The target is a putative pre-16S rRNA nuclease from Lachnospiraceae.

Target sequence: MGLDYGSKTIGVAISDELGLTAQPFETIERSGENKLRRSLARISEIVKEKNIRKIVVGLPVNMSGENGERVALTLAFVEKLKSRVDVPIIMQDERLTTMEADEILDESGVKKKDRKQFIDQIAAGIILREYMEKENGQ

Starting minibinder sequence: SNEEERERIRRALLGIISILAFEYYEVRQKLRAAEAALGPESPLAKSYRATMRTIASMIKSLMDLVNQ

The predicted pose of the binder on its target:
């Protein structure tokens, strides 16, 4: 399972049952009070329902190598997620994945106002696919 | 019941668009590799560009349905 931890949403992608492809799956809303607990509960449900064996979380390191608040918030989220699931959690560099997701939607003719519906799921899919290629890159 | 059906259809269309957008990304990665190996005017690179145009057209058509 791939996760793109955003400020207002969490993008979720899963592999197929054979572990050959990554697919966008769900966008979890984080708006409102106590949404972190609900988000963690939803992730735990998906892990059980889809028999997830590994979670890959994007680490939003910026282009200059500066640690932003986004990295710290992502790591804090991962620490809380560790208490809710029994599966390994792997960090994957995601410096350009949101930009790539945005470019794909732009090239496909999706207007900027419509992109919020897709961008996090696509970014999560890119994160998961790049991890899977790295694991299979022999 | 009609409202529930419309919302179910809308979610299905959005799901299909998400899958197609990701397939566009996958083909673009293949195009970049083909351009680097064989050049931008190679038959393989041209084939990948044509595939990408087809996927983009499908996404546009589905977005038009979603926005009706």

Nothing here is measured experimentally; all structures and effects on binding are computed predictions.

## Round 1: Ala21 to Lys

The Ala21 to Lys variant is predicted to bind less strongly than the running best, which is the starting design. Ala21, on the binder's first helix, rests against target Ile122. With lysine, the binder has no reliable placement, so its new contacts are unknown. A long, charged side chain probably suits this nonpolar spot poorly.

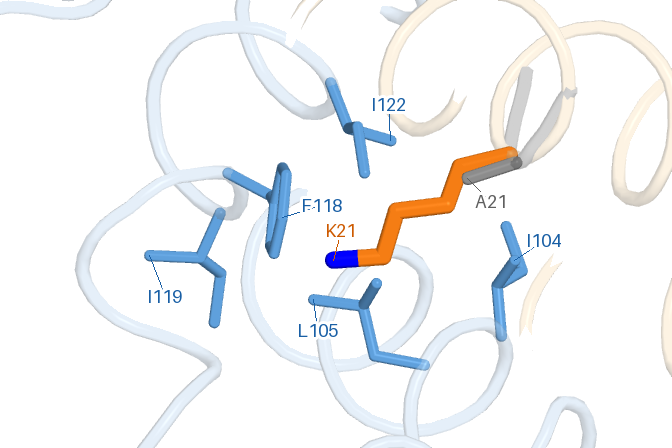
Ala21 to Lys laid onto the earlier pose, with the old side chain gray, the new one orange and target residues, including Ile104, Leu105 and Ile122, blue. In every panel, a dashed line is a polar contact in that particular model; the text follows the consensus of the predictions, so the two can differ.

## Round 2: Ile59 to Tyr

With Ile59 to Tyr, the binder is expected to hold the target more loosely. Ile59 sits on the binder's second helix against target Ser108, and the tyrosine variant yields no dependable pose. The aromatic ring may be too large for the space, and isoleucine stays.

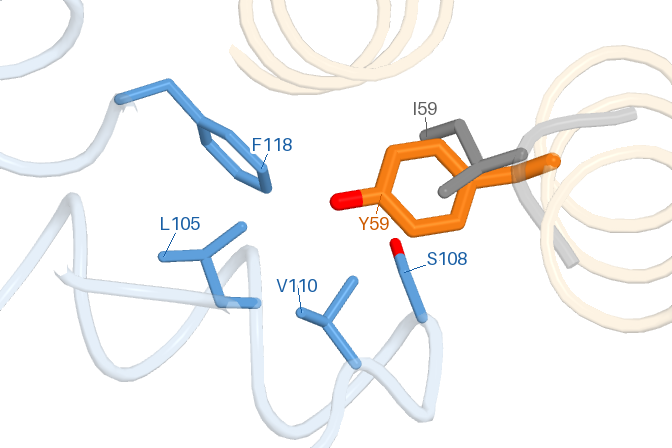
Ile59 to Tyr, with target Leu105, Ser108, Val110 and Phe118.

## Round 3: Tyr24 to Met

Carrying Tyr24 to Met, the modelled complex appears about as stable as the running best. This first-helix tyrosine lies against target Ile104 and Glu107 and hydrogen-bonds to the latter. Methionine keeps the packing without the bond, while binder Arg28 gains contact with target Ile104. The bond therefore seems dispensable or compensated. The substitution is not kept.

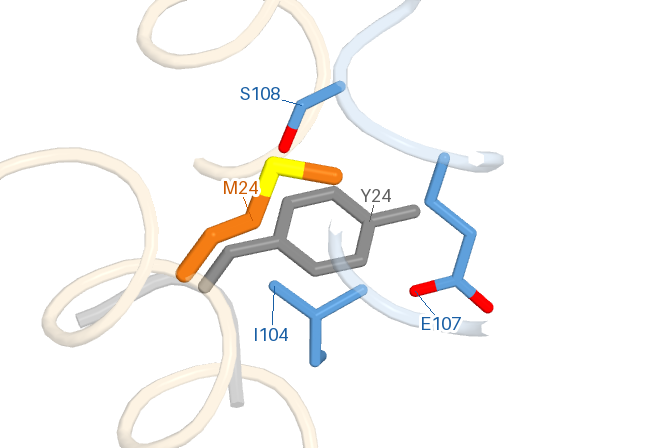
Tyr24 to Met, with target Ile104, Glu107 and Ser108.

## Round 4: Ile17 to Arg

On this prediction, Ile17 to Arg would make binding weaker. Binder Ile17, on the first helix, makes a hydrophobic contact with target Phe118, whereas the arginine variant cannot be placed with confidence. A compact nonpolar side chain probably fits this ring better than a long, charged one. Isoleucine stays.

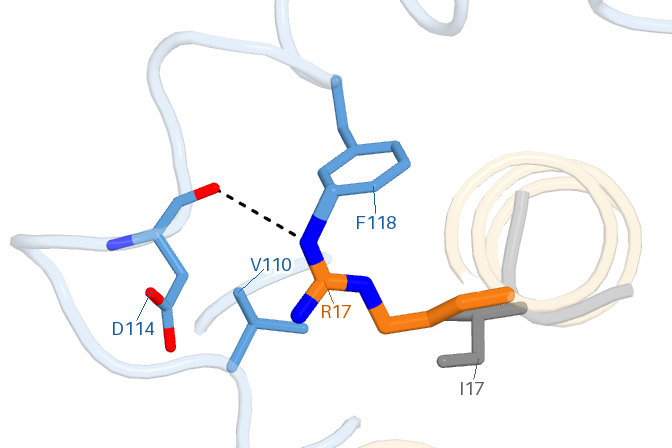
Ile17 to Arg, with target Val110, Asp114 and Phe118.

## Round 5: Arg28 to Ala

Under Arg28 to Ala, computed affinity for the target goes down. From the first helix, binder Arg28 forms salt bridges with target Glu103 and Glu107. Alanine has neither the charge nor the reach to do so, and its pose is uncertain. Lost pairing with this acidic patch is the likely cost, and arginine remains.

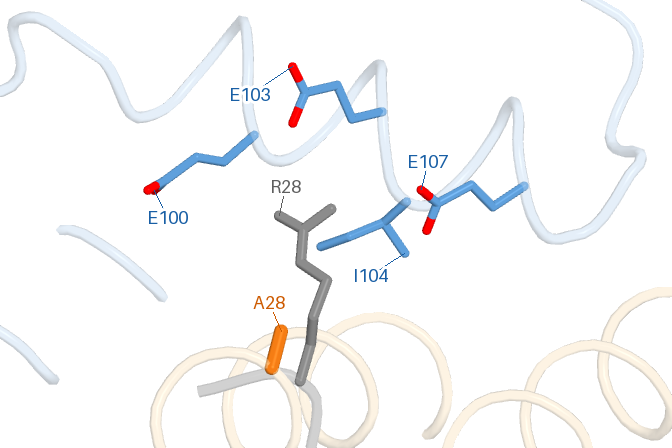
Arg28 to Ala, with target Glu100, Glu103, Ile104 and Glu107.

## Round 6: Leu14 to Phe

When Leu14 to Phe is put into the binder, predicted affinity roughly holds. Both side chains extend from the first helix to target Gln117 and Phe118. In this pose the larger ring appears to fit without finding a new partner. The starting design remains the running best.

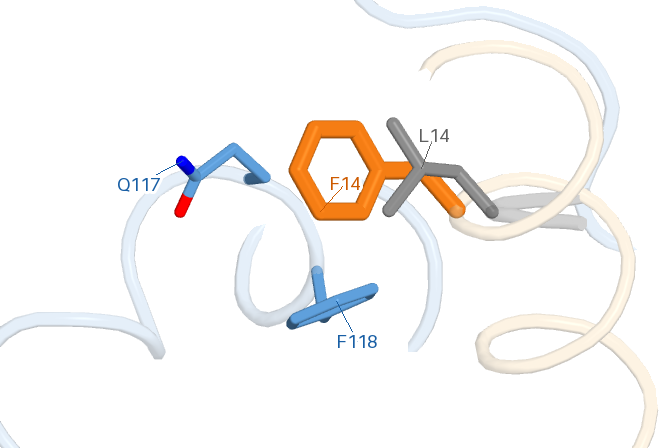
Leu14 to Phe, with target Gln117 and Phe118.

## Round 7: Ser18 to Val

The Ser18 to Val variant is predicted to bind far more strongly than the running best. Serine, midway along the first helix, touches only target Pro24. Valine keeps that contact and adds target Ile122, Gly125, Ile126 and Arg129, suggesting that a branched nonpolar group fills this largely hydrophobic surface better than a hydroxyl.

The pose also shifts. Binder Arg10 meets target Phe118, and binder Arg11 lies against target Phe25 and hydrogen-bonds to its backbone. Binder Ile17, Ala21 and Phe22 give up their contacts with target Phe118, Ile122 and Ala22, respectively. This variant becomes the running best.

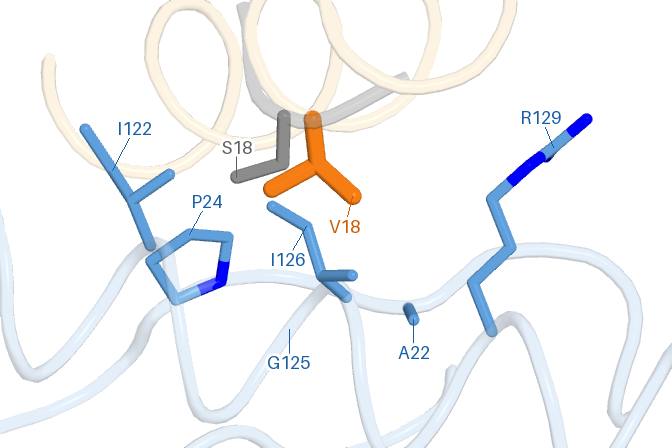
Ser18 to Val, with the old binder laid onto the new pose beside target Pro24, Ile122, Gly125, Ile126 and Arg129.

## Round 8: Leu14 to Phe alongside Val18

With Leu14 to Phe, the Val18 binder is expected to hold the target far more loosely. Leucine now sits among target Pro24, Phe118 and Ile122, but phenylalanine takes up the earlier contacts with target Gln117 and Phe118. The pose shifts, restoring several starting contacts and parting binder Arg10 and Arg11 from target Phe118 and Phe25. The ring tolerated in round 6 apparently does not fit the newer arrangement, so leucine stays.

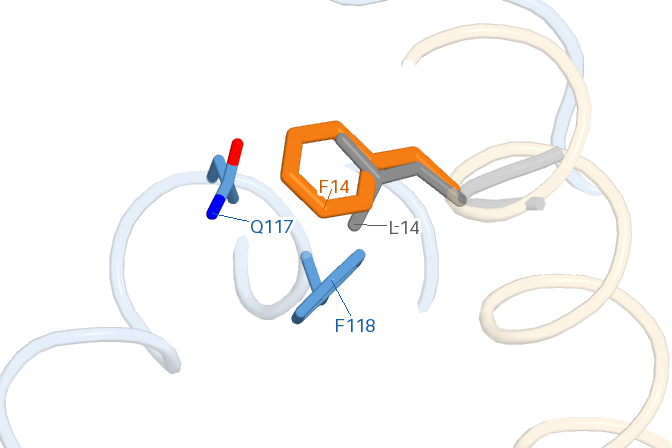
Leu14 to Phe, with the old binder laid onto the new pose beside target Gln117 and Phe118.

## Round 9: Arg11 to Val

Carrying Arg11 to Val, the modelled complex appears less stable than the running best. Binder Arg11 runs along target Gln23 and Phe25 and hydrogen-bonds to the Phe25 backbone. Valine reaches only Gln23. Engaging this target strand seems to need a long side chain that can donate a hydrogen bond, and arginine is retained.

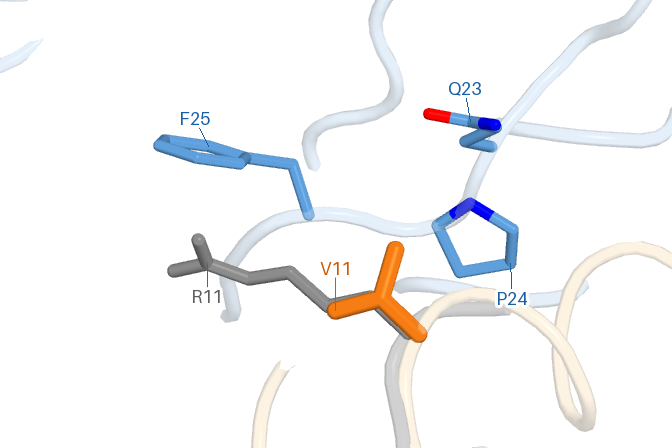
Arg11 to Val, with target Gln23, Pro24 and Phe25.

## Round 10: Phe22 to Leu

On this prediction, Phe22 to Leu would make binding much weaker. Binder Phe22, on the first helix, rests on target Arg129 and Glu130. Leucine contacts target Ile122, Gly125, Ile126 and Arg129, with a backbone hydrogen bond to the last. However, the binder shifts, and its Arg10 and Arg11 leave target Phe118 and Phe25. The ring may help hold the pose in a way that extra local contacts cannot replace. Phenylalanine stays.

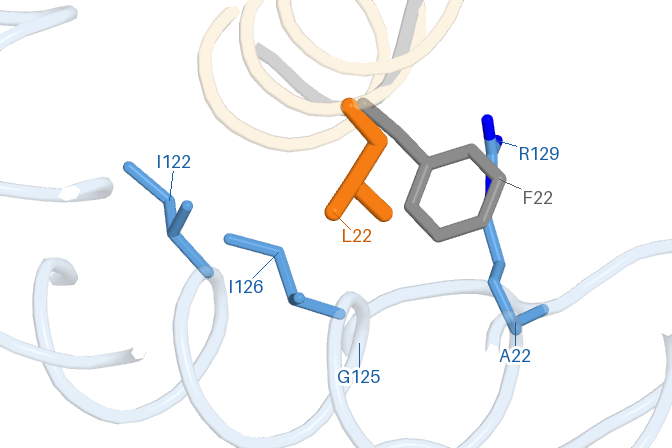
Phe22 to Leu, with the old binder laid onto the new pose beside target Ile122, Gly125, Ile126 and Arg129.

## Round 11: Lys60 to Thr

Under Lys60 to Thr, computed affinity goes down sharply. This second-helix lysine lies across the target loop at Gly109 and Val110. Threonine instead hydrogen-bonds to the backbone of target Ser108. In the shifted pose, binder Ile17 and Val18 meet target Phe118, while binder Arg10 and Arg11 lose their aromatic partners. Lysine's length plausibly braces the helix against the loop, and it is kept.

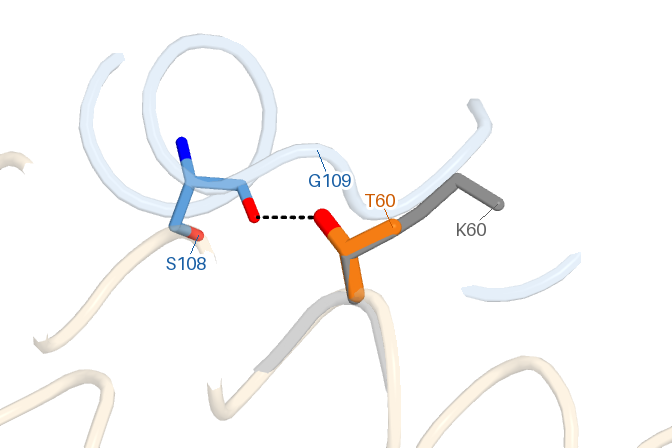
Lys60 to Thr, with the old binder laid onto the new pose beside target Ser108 and Gly109.

## Round 12: Ile59 to Thr

When Ile59 to Thr is introduced, predicted affinity falls steeply. Both residues touch target Ser108, so the local contact does not explain the result. The pose moves, again separating binder Arg10 and Arg11 from target Phe118 and Phe25. Together with round 2, this suggests a need for a medium-sized aliphatic side chain, and isoleucine remains.

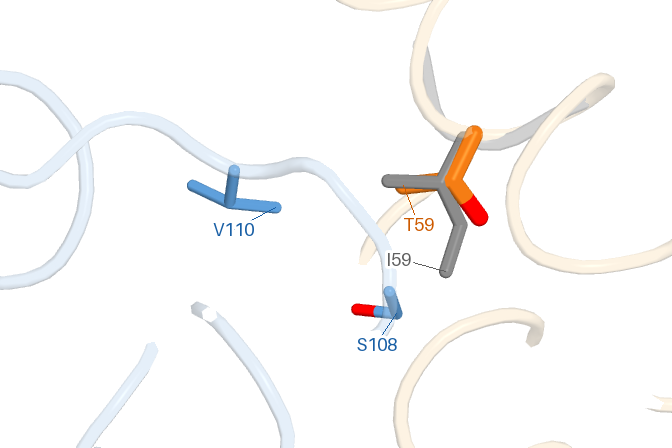
Ile59 to Thr, with the old binder laid onto the new pose beside target Ser108 and Val110.

## Round 13: Met63 to Trp

The Met63 to Trp variant is predicted to bind less strongly than the running best. Methionine, on the second helix, contacts target Val110 and Arg115, and tryptophan adds target Asp114, Phe118 and Ile122. Yet binder Leu14, Lys60 and Val66 lose target Ile122, Val110 and Phe118, respectively, and binder Arg11 nears the like-charged target Lys50. The bulky ring seems to gain contacts at its neighbors' expense and is not kept.

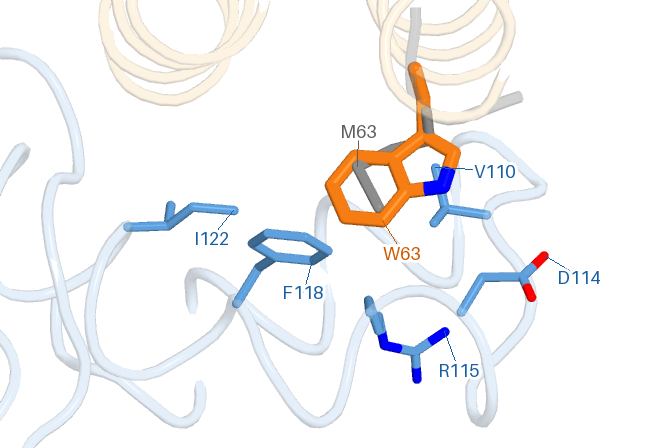
Met63 to Trp, with target Val110, Asp114, Arg115, Phe118 and Ile122.

## Round 14: Glu26 to Lys

With Glu26 to Lys, the binder is expected to hold the target about as tightly as the running best. This first-helix glutamate forms a salt bridge with target Arg95. Lysine pairs instead with target Glu133, which binder Phe22 now also touches. Exchanging one bridge for another probably explains why charge reversal is tolerated. Glutamate stays.

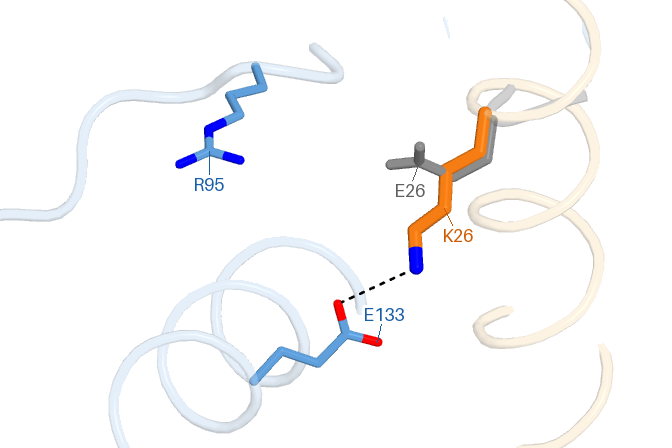
Glu26 to Lys, with target Arg95 and Glu133.

## Round 15: Arg28 to Trp

Carrying Arg28 to Trp, the modelled complex appears less stable than the running best. Binder Arg28 forms a salt bridge with target Glu107, whereas tryptophan finds no consistent partner. As with alanine in round 5, the missing positive charge is the likely cause, and arginine is retained.

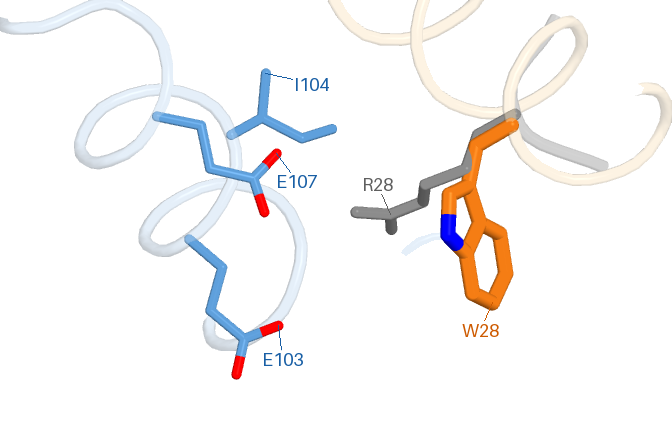
Arg28 to Trp, with target Glu103, Ile104 and Glu107.

## Round 16: Ala12 to His

On this prediction, Ala12 to His would leave binding essentially unchanged. Binder Ala12, on the first helix, only grazes target Gln23, and histidine forms a hydrogen bond to it. Such a peripheral bond may merely replace bonds to water. The substitution is not carried forward.

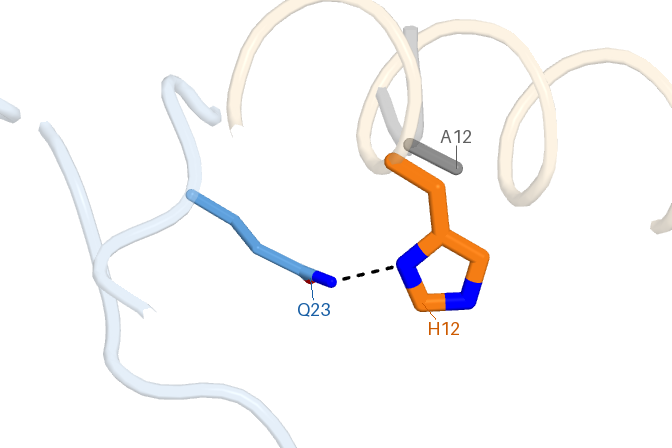
Ala12 to His, with target Gln23.

## Round 17: Ala56 to Lys

Under Ala56 to Lys, computed affinity goes down greatly. This second-helix alanine sits against target Ser108. Lysine still touches that serine, but the binder adopts a different pose. The close approach probably leaves no room for a long, charged side chain, and alanine stays.

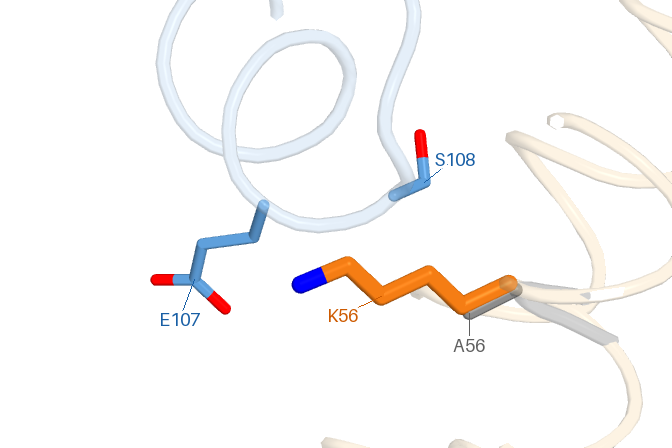
Ala56 to Lys, with the old binder laid onto the new pose beside target Glu107 and Ser108.

## Round 18: Gly15 to Ala

When Gly15 to Ala is put into the binder, predicted affinity falls sharply. This first-helix glycine lightly brushes the target strand at Ala22, Gln23 and Pro24. Alanine makes no persistent contact, and a shift in pose pulls binder Arg10 and Arg11 from target Phe118 and Phe25. Even a methyl group may keep the helix from settling against the strand. Glycine remains.

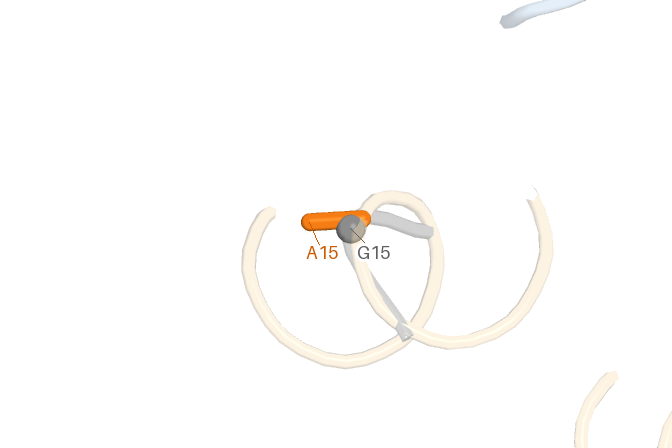
Gly15 to Ala, with the old binder laid onto the new pose and no target residue near enough to draw.

## Round 19: Ala21 to Ile

The Ala21 to Ile variant is predicted to bind more strongly than the running best. Alanine scarcely reaches target Leu96, Ile104 and Ile126, whereas isoleucine nestles against target Leu96, Ala101, Ile104 and Leu105. Binder Phe22 also gains target Leu96, while binder Ile19 loses target Arg129. Isoleucine appears to fill a hydrophobic pocket, consistent with the poor showing of charged lysine in round 1. The substitution is kept.

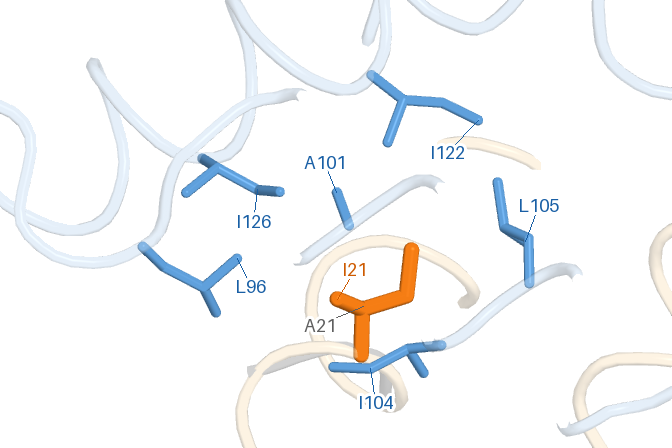
Ala21 to Ile, with target Leu96, Ala101, Ile104, Leu105, Ile122 and Ile126.

## The resulting design

The overall best design combines Ser18 to Val with Ala21 to Ile. Its interface is confidently modelled, and it is predicted to bind far more strongly than the start.

Final sequence: SNEEERERIRRALLGIIVILIFEYYEVRQKLRAAEAALGPESPLAKSYRATMRTIASMIKSLMDLVNQ

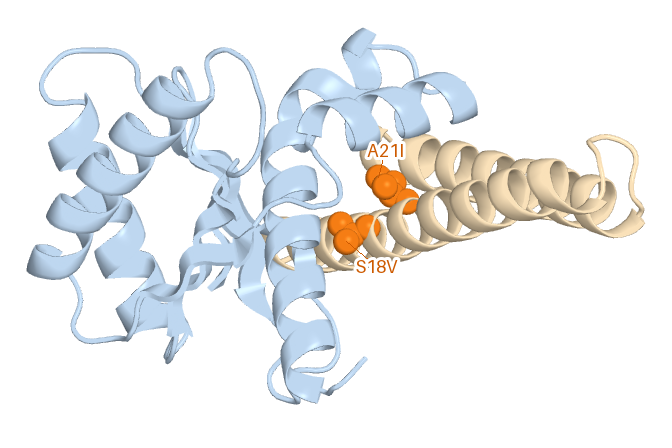
The whole final complex, with the target pale blue, the binder pale orange and the side chains that differ from the start as orange spheres.

The predictions favor a nonpolar center on the binder's first helix. Branched aliphatic side chains suit position 18, against target Pro24, Ile122 and Ile126, and position 21, against target Leu96, Ala101, Ile104 and Leu105. Around them, leucine is preferred to phenylalanine at 14, phenylalanine to leucine at 22, and glycine to alanine at 15. Arginines flank this center, with binder Arg11 reaching the backbone of target Phe25 and binder Arg28 pairing with target Glu107.

On the second helix, the predictions favor small Ala56, aliphatic Ile59, long Lys60 and flexible Met63 along target Ser108 to Val110. Binder positions 12, 24 and 26 tolerate the substitutions tried. The changes to avoid are positive charge at 17, 21 or 56, bulky rings at 59 or 63, threonine at 59 or 60, and removal of either flanking arginine. Every large predicted loss comes with a change of pose, so an added contact is best judged by whether the rest of the interface survives it.